A glutamate stands out in this binding site, a charged side chain on a helical surface it shares with leucines, alanines and glycines. It belongs to our target, the HTH-type transcriptional repressor BepR from Mycobacteriaceae, and the binder is a 114-residue nanobody. Every structure and every effect on binding described here comes from computation, with nothing measured at the bench.

Target sequence: MPRALTREELQAQTREIVLVAAEKVFLQKGFHATTVAQIAAEAGRTQGSIYSNFESKDALCQQLLQIHYEGWLTQVALAVMAKESAADKLAIVETKWRVLSGETDWIGLTAEYLLAVRHDPEQAQLIRENVTGLQAGVKAVFAGQLEADGIAALEHPILDDAVAAIVATGMGLVVNHMLGLVEPDQSTSVFMQTLETWRDRLSSSP

Starting nanobody: QVQLVETGGGLVQPGGSLRLSCTASGFKFKYFFETWYRQAPGKQRELVAVIGNKLSVPNYTDSVRGRFTISRDNTKNMVYLQMNSLKPEDTAVYYCNVLGNKSWGQGTQVTVSS

Here is the predicted structure of the unmutated complex.
């Protein structure tokens, strides 16, 4: 028989179950139409057990989005690190971009959440901290791969500009794709050109 | 300079478990990815798992997904690789590293044999 779970293990199990349920409900109904009661029902849990792990629907959605996008960062890091040639690394980044930029339910949930909380000073601060963390993660993947290729990217004076440009371009492209303003192939071409342009600039002496 | 120390390897039977540990020091920045690699005899070193240091969201190659768990203890500055349901093909020297770092530790040997 398996051993009894500790209190900490039981809480972690409940948290995981709630996040899986929240993902399903939020992606199906969107941010506004989702209630904690619906998530509790989907999880087979009480609303009280959700609130013992998450302060609010807003906090739950915020953490779901953070986990999703950091998961993408680790997936991209893993995929790129498994390749040896620069050409193969670029090809896998292109493949990953097509999948990420096509996740219209996640993009829609992200946009709806951001609009819903835009005037809440505490949520705005958390969003700034989370986005800053994700940008630092993009920097780590981008600069880390260049360093592995022999390019001294980590100390290059334009690295932060490169990361900011890559992130802003990617965000703009996914919004334009969702609005029907750019086709998937054009979105991918522009994103990849942005990466290659900044890689080339970082390969030059400052 | 980044310093890497791997421990926890050993000899186990198929289906057994081991927990590898990694101490890494000398980092220059707060957000980084820690990794586990392995190198079987006569083969190239291959990536096994990756974890981001802030949210500790892991990822794995398909060959180990569901069997291996990478985790991080930020208070001890330790990274772990819990390896369950071990198979003979998991036999390798296991190395930890940080993305972008070109130097390697000594590694720790894992041998899975009946």

Numbering runs sequentially along each chain, without an antibody scheme. The glutamate is the target's E70, and the nanobody's CDR2 lies against it and the nearby T74 and L78. CDR1 covers the target's G137 and its neighbors, while CDR3 reaches M81 and the loop around A148. Each trial mutates the best design so far and is compared with it.

Q: What happens with V50H, in CDR2?

A: The design ranks far lower, and no reliable binding pose emerges. V50 rests against the target's T74 and L78, a good match for a small, branched hydrocarbon. Histidine is bigger and more polar, and probably cannot fit the same space.

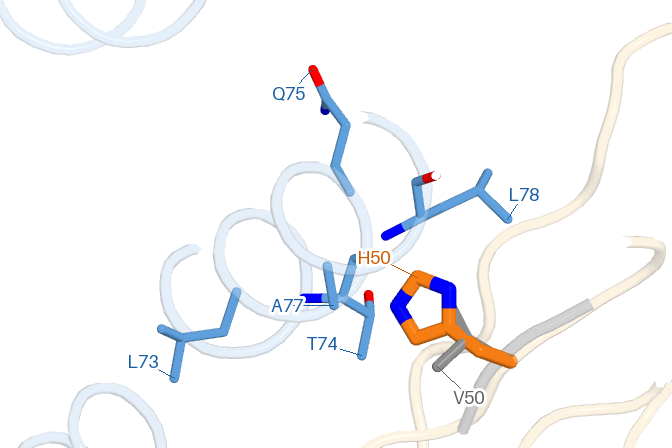
V50H laid onto the earlier pose near T74 and L78, with the old side chain gray, the new one orange and target residues blue. Only one of the repeated predictions is pictured each time, with dashes for its possible hydrogen bonds; the description keeps to bonds found in a majority of the models.

Q: How does F29V+F33Y+G52A+V57P fare?

A: It is predicted to be strongly deleterious, leaving the pose uncertain. In CDR1, F29 touches the target's L154, and F33 spreads across L73, T74, G137, A140 and V141. In CDR2, G52 grazes E70 and T74, and V57 lies on E70 and G71. A hydroxyl on the F33 ring or a proline in CDR2 could each cause trouble, but the mutations cannot be judged separately.

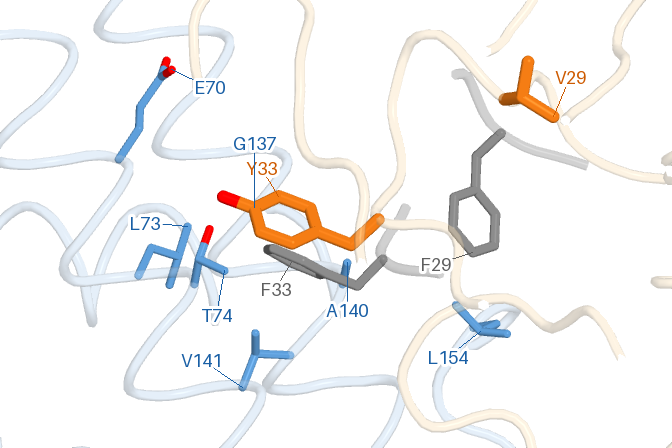
F33Y and F29V, with target residues including L73, T74, G137 and L154.

Q: What about G52S+N59Y+L99Y+K102I?

A: This one ranks worse, with no dependable pose. The tyrosines replace smaller side chains: N59, against the target's T74 and L78, and L99 in CDR3, against M81 and V141. Isoleucine cannot make K102's hydrogen bond to the target's E147 backbone. Crowding and the missing bond are both possible causes.

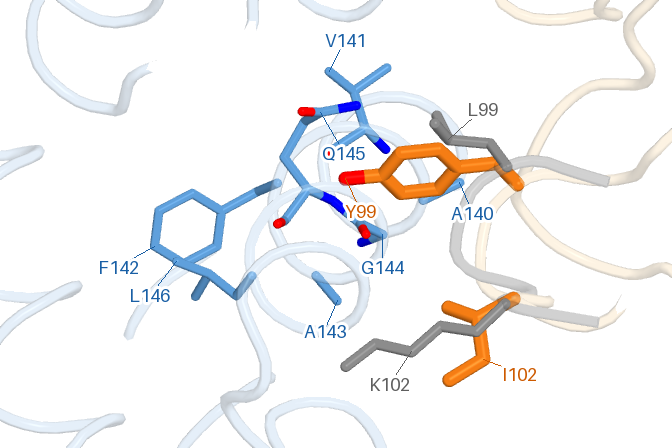
L99Y and K102I laid onto the earlier pose, beside target residues A140 through L146.

Q: Where does Y31I+F32Y+F33N+N59P land?

A: Far below the starting design, and the model cannot place it with confidence. The variant gives up the Y31 ring on the target's G133, A136 and G137, along with the broad hydrophobic contact of F33. Losing this aromatic cover is a plausible cause, though the proline at 59 and the change at F32, which only brushes the target's A140, are mixed in.

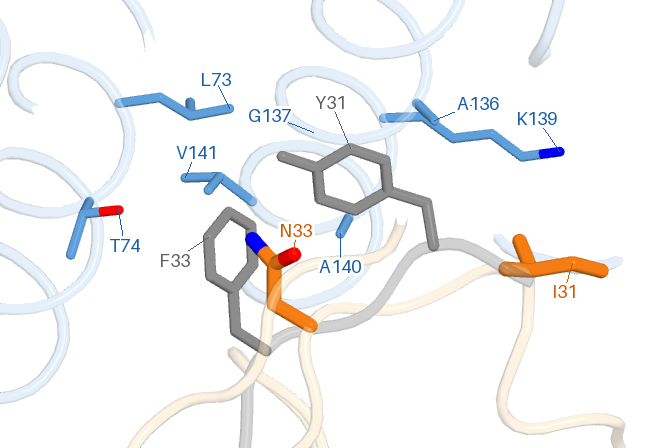
F33N and Y31I, with target residues including L73, T74, A136 and G137.

Q: What does F29L+F32Y+N53P+K54T do?

A: The modelled interface improves. L29 lets go of the target's L154, but Y32 takes over that contact and hydrogen-bonds to E155, something a phenylalanine side chain cannot do. P53 settles on the target's G133, where N53 had no lasting partner. K54 only skimmed the surface, whereas T54 hydrogen-bonds to Q66 and E70 and also binds E70 through its backbone.

Elsewhere, the binder's V2 and F27 reach the target's I151, while F33 trades A140 and V141 for A136. No single mutation can take the credit, and all four carry forward in the best design so far.

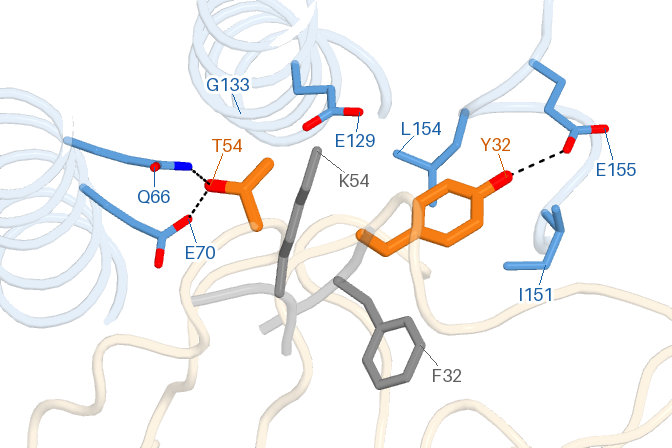
K54T and F32Y, with target residues including Q66, E70, L154 and E155.

Q: What comes of L55R+N59H+G100W+K102R?

A: The variant is inferior by the score, and its pose shifts. W100 makes extensive new contact, including the target's M81, V141 and Q145. However, R55 loses the leucine's packing on Q66 and I67 and its backbone bond to E70, and H59 hydrogen-bonds to Q75 instead of T74. R102 abandons the lysine's salt bridge with the target's D149 and its bonds to the L146 and A148 backbone. The new patch apparently does not repay these losses.

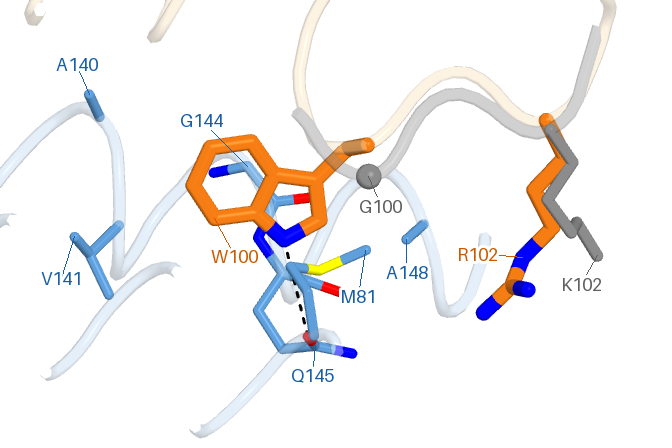
G100W and K102R, with the old binder laid onto the new pose near target residues including M81, V141 and Q145.

Q: How does Y31D, in CDR1, compare?

A: It ranks lower. Y31 by now only grazes the target's A136, and D31 has no stable contact. Farther away, the binder loses its packing on I151 and L154, though K102 gains a salt bridge with E147. A negative charge may be unwelcome near this acidic target, but the local contacts do not explain the drop.

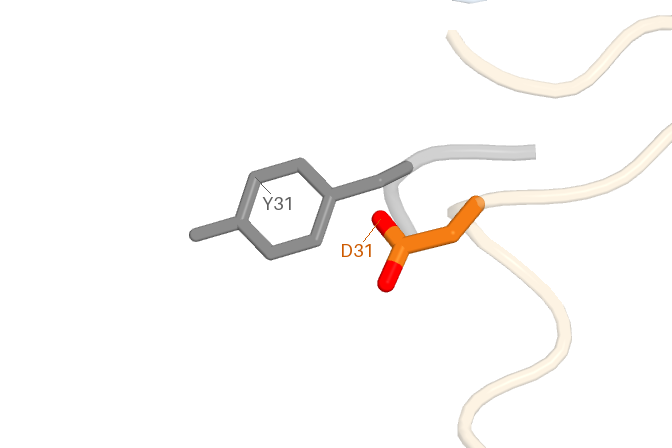
Y31D, with no target residue close enough to be drawn.

Q: What is the effect of K28T?

A: It is predicted to be neutral. In the starting design, this CDR1 lysine forms a salt bridge with the target's E155, but that pairing is already gone in the best design so far. Neither lysine nor threonine holds a contact here, so there is little to gain or lose. K28 stays.

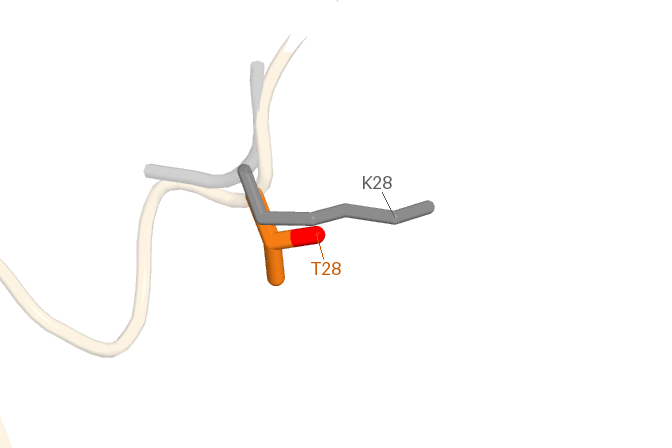
K28T, with no target residue within drawing range.

Q: How does the interface respond to N59R?

A: It deteriorates sharply in the model, and the pose becomes unreliable. N59 hydrogen-bonds to the target's T74 while packing against both T74 and L78. A long, charged arginine probably cannot reproduce that close fit. The earlier variants with tyrosine, proline or histidine here also lost ground, although each carried other mutations.

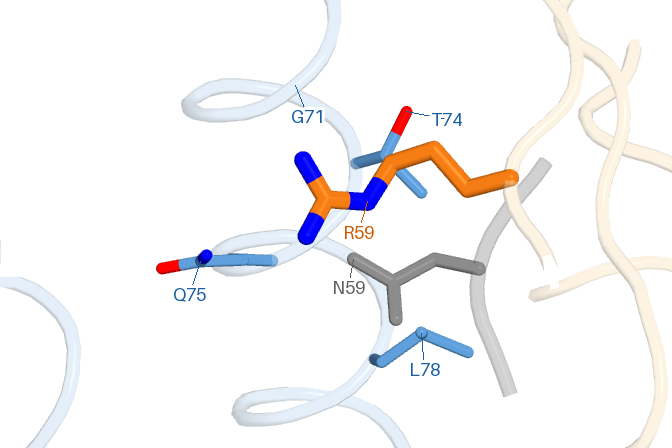
N59R, with the target's G71, T74, Q75 and L78.

Q: And I51Y, in CDR2?

A: It ranks far worse, without a trustworthy pose. I51 makes only glancing contact with the target's T74, so lost contacts do not account for this. The side chain at this position usually points into the nanobody, where a tyrosine could distort the base of CDR2.

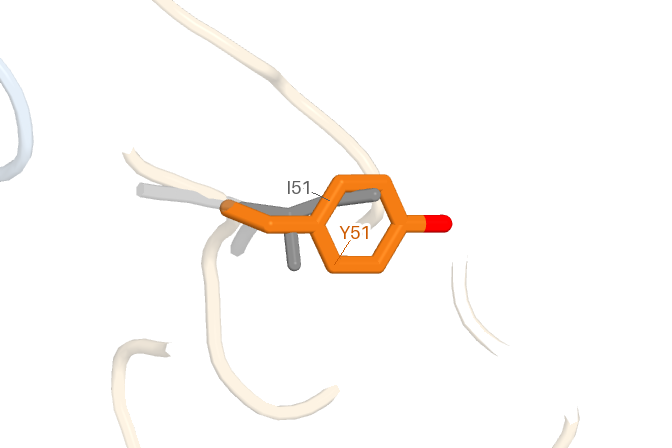
I51Y, with no target residue near enough to appear.

Q: What happens with Y31W?

A: The ranking is essentially unchanged, so Y31 stays. Tryptophan brushes the target's T132 as well as A136, and added contacts elsewhere, such as the binder's V57 on I67, bring no clear gain. This peripheral position seems to accept either aromatic ring better than it does aspartate.

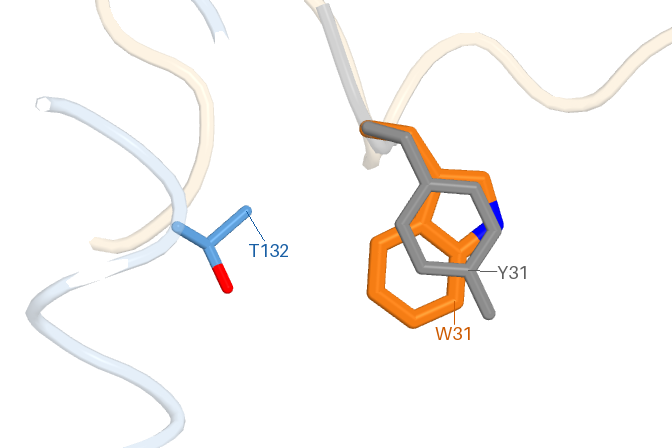
Y31W beside the target's T132.

Q: How does T54V+L55M+V57P+K102S perform?

A: It is far inferior by the score, and no convincing pose is found. The first three mutations alter CDR2 residues whose backbones hydrogen-bond to the target's E70, and proline has no backbone NH to donate. Serine at 102 removes the charge that pairs with the target's D149. Either loss could matter, but this trial cannot assign the blame.

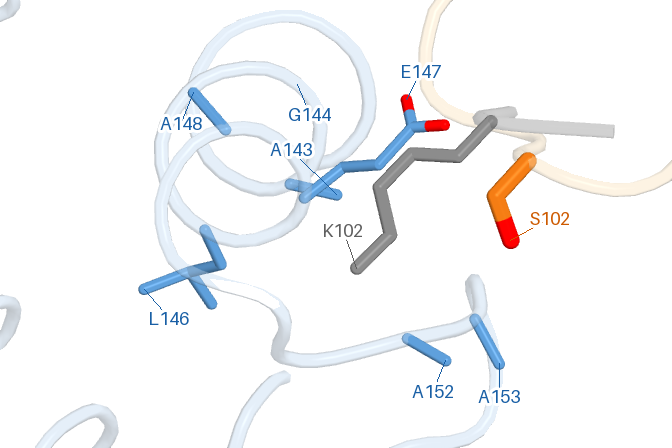
K102S, with target residues including L146, E147 and A148.

Q: What does L55M do alone?

A: It is predicted to be beneficial. Methionine keeps the leucine's packing on the target's Q66 and I67 and the backbone bond to E70, and it also reaches Q63. Its longer, flexible chain seems to follow the helix better. The binder's F33 and P53 now touch E70 and V57 touches I67, although contacts with I151 and L154 slip away. M55 joins the best design so far.

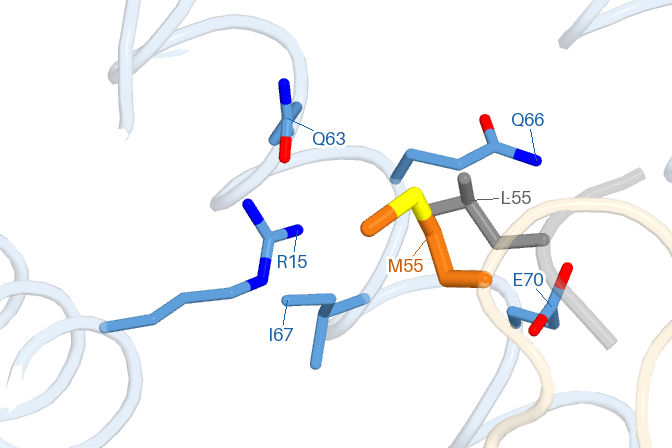
L55M, with the target's R15, Q63, Q66, I67 and E70.

Q: What does T54V do alone?

A: It ranks higher and is carried forward. With M55 in place, T54 packs on the target's Q66 and N130 and hydrogen-bonds to E70 only through its backbone. Valine, nearly the same shape, keeps all of this, and may benefit from not burying an unpaired hydroxyl. The binder's F27 regains I151 and Y32 regains L154 and E155, while K102 loses a salt bridge with E147.

Since T54V and L55M are both favorable here, suspicion for the earlier combination's fall moves to V57P, K102S or both.

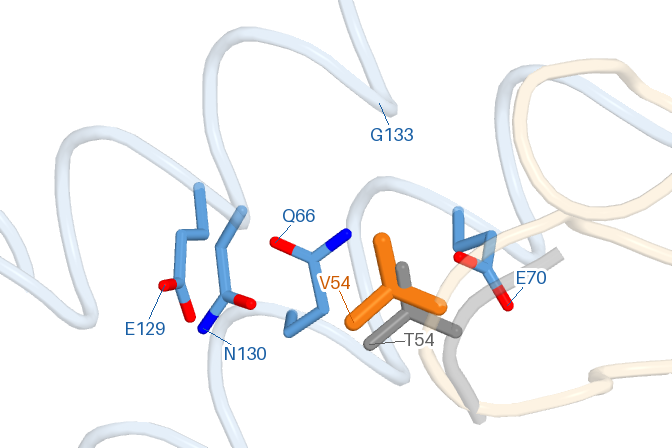
T54V, with target residues including Q66, E70 and N130.

Q: How does N101S, in CDR3, turn out?

A: It is about level by the score, and N101 remains. The asparagine packs on the target's G150 and I151 and hydrogen-bonds to the I151 backbone, while the shorter serine keeps only G150. The binder's Y32 and V98 move in on I151, which may make up the difference.

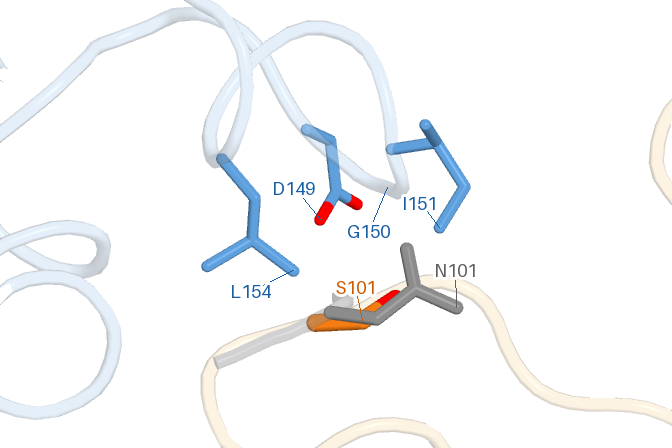
N101S, with the target's D149, G150, I151 and L154.

Q: What follows from F33G?

A: The modelled interface deteriorates greatly. F33 bridges two target helices, touching E70, L73 and T74 on one and A136 and G137 on the other. Glycine keeps none of these contacts, and the binder also loses its hold on I151, L154 and E155. P53 picks up L73, but that is apparently no substitute for a ring filling the space between the helices.

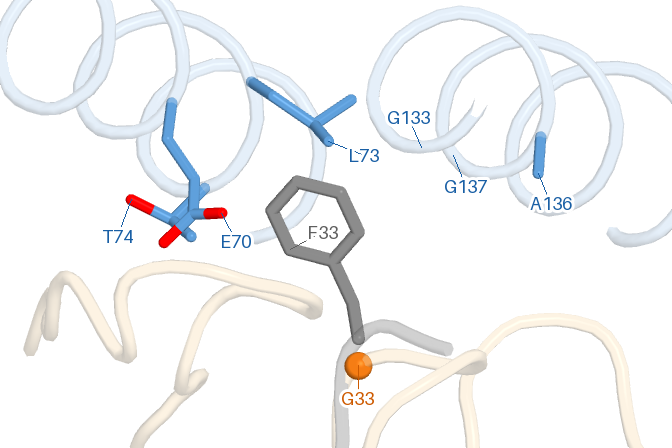
F33G, with the target's E70, L73, T74, G133, A136 and G137.

The best design overall is the one from the T54V trial, carrying F29L+F32Y+N53P+K54V+L55M relative to the start. It ranks far higher than the starting nanobody, and its interface is predicted with confidence.

Final nanobody: QVQLVETGGGLVQPGGSLRLSCTASGFKLKYYFETWYRQAPGKQRELVAVIGPVMSVPNYTDSVRGRFTISRDNTKNMVYLQMNSLKPEDTAVYYCNVLGNKSWGQGTQVTVSS

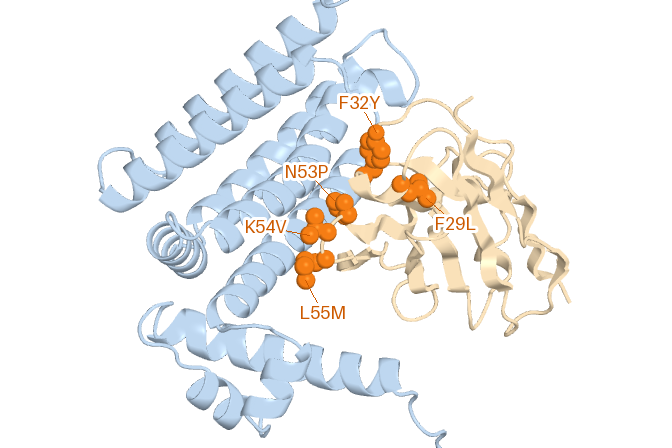
The whole final complex, with the target pale blue, the binder pale orange and side chains that differ from the start as orange spheres.

So what does BepR want from a binder? The predictions favor a CDR2 whose backbone, from 54 to 57, hydrogen-bonds to the target's E70, with valine at 54 and methionine at 55 lying along the Q63 to I67 stretch. They favor phenylalanine at binder position 33, between the helices, and compact residues over the target's T74 and L78: valine at 50 and a hydrogen-bonding asparagine at 59.

Around that core, the best model places the binder's L47 and L99 on the target's M81, Y32 on L154 and E155, and K102 against D149, though none of these is tested alone. Binder positions 28 and 101 tolerate the small polar replacements tried, and 31 accepts either tyrosine or tryptophan. The predictions argue against the larger side chains tried at 50, 51 and 59, removing the ring at 33, aspartate at 31 and, more tentatively, proline at 57 or replacing the lysine at 102.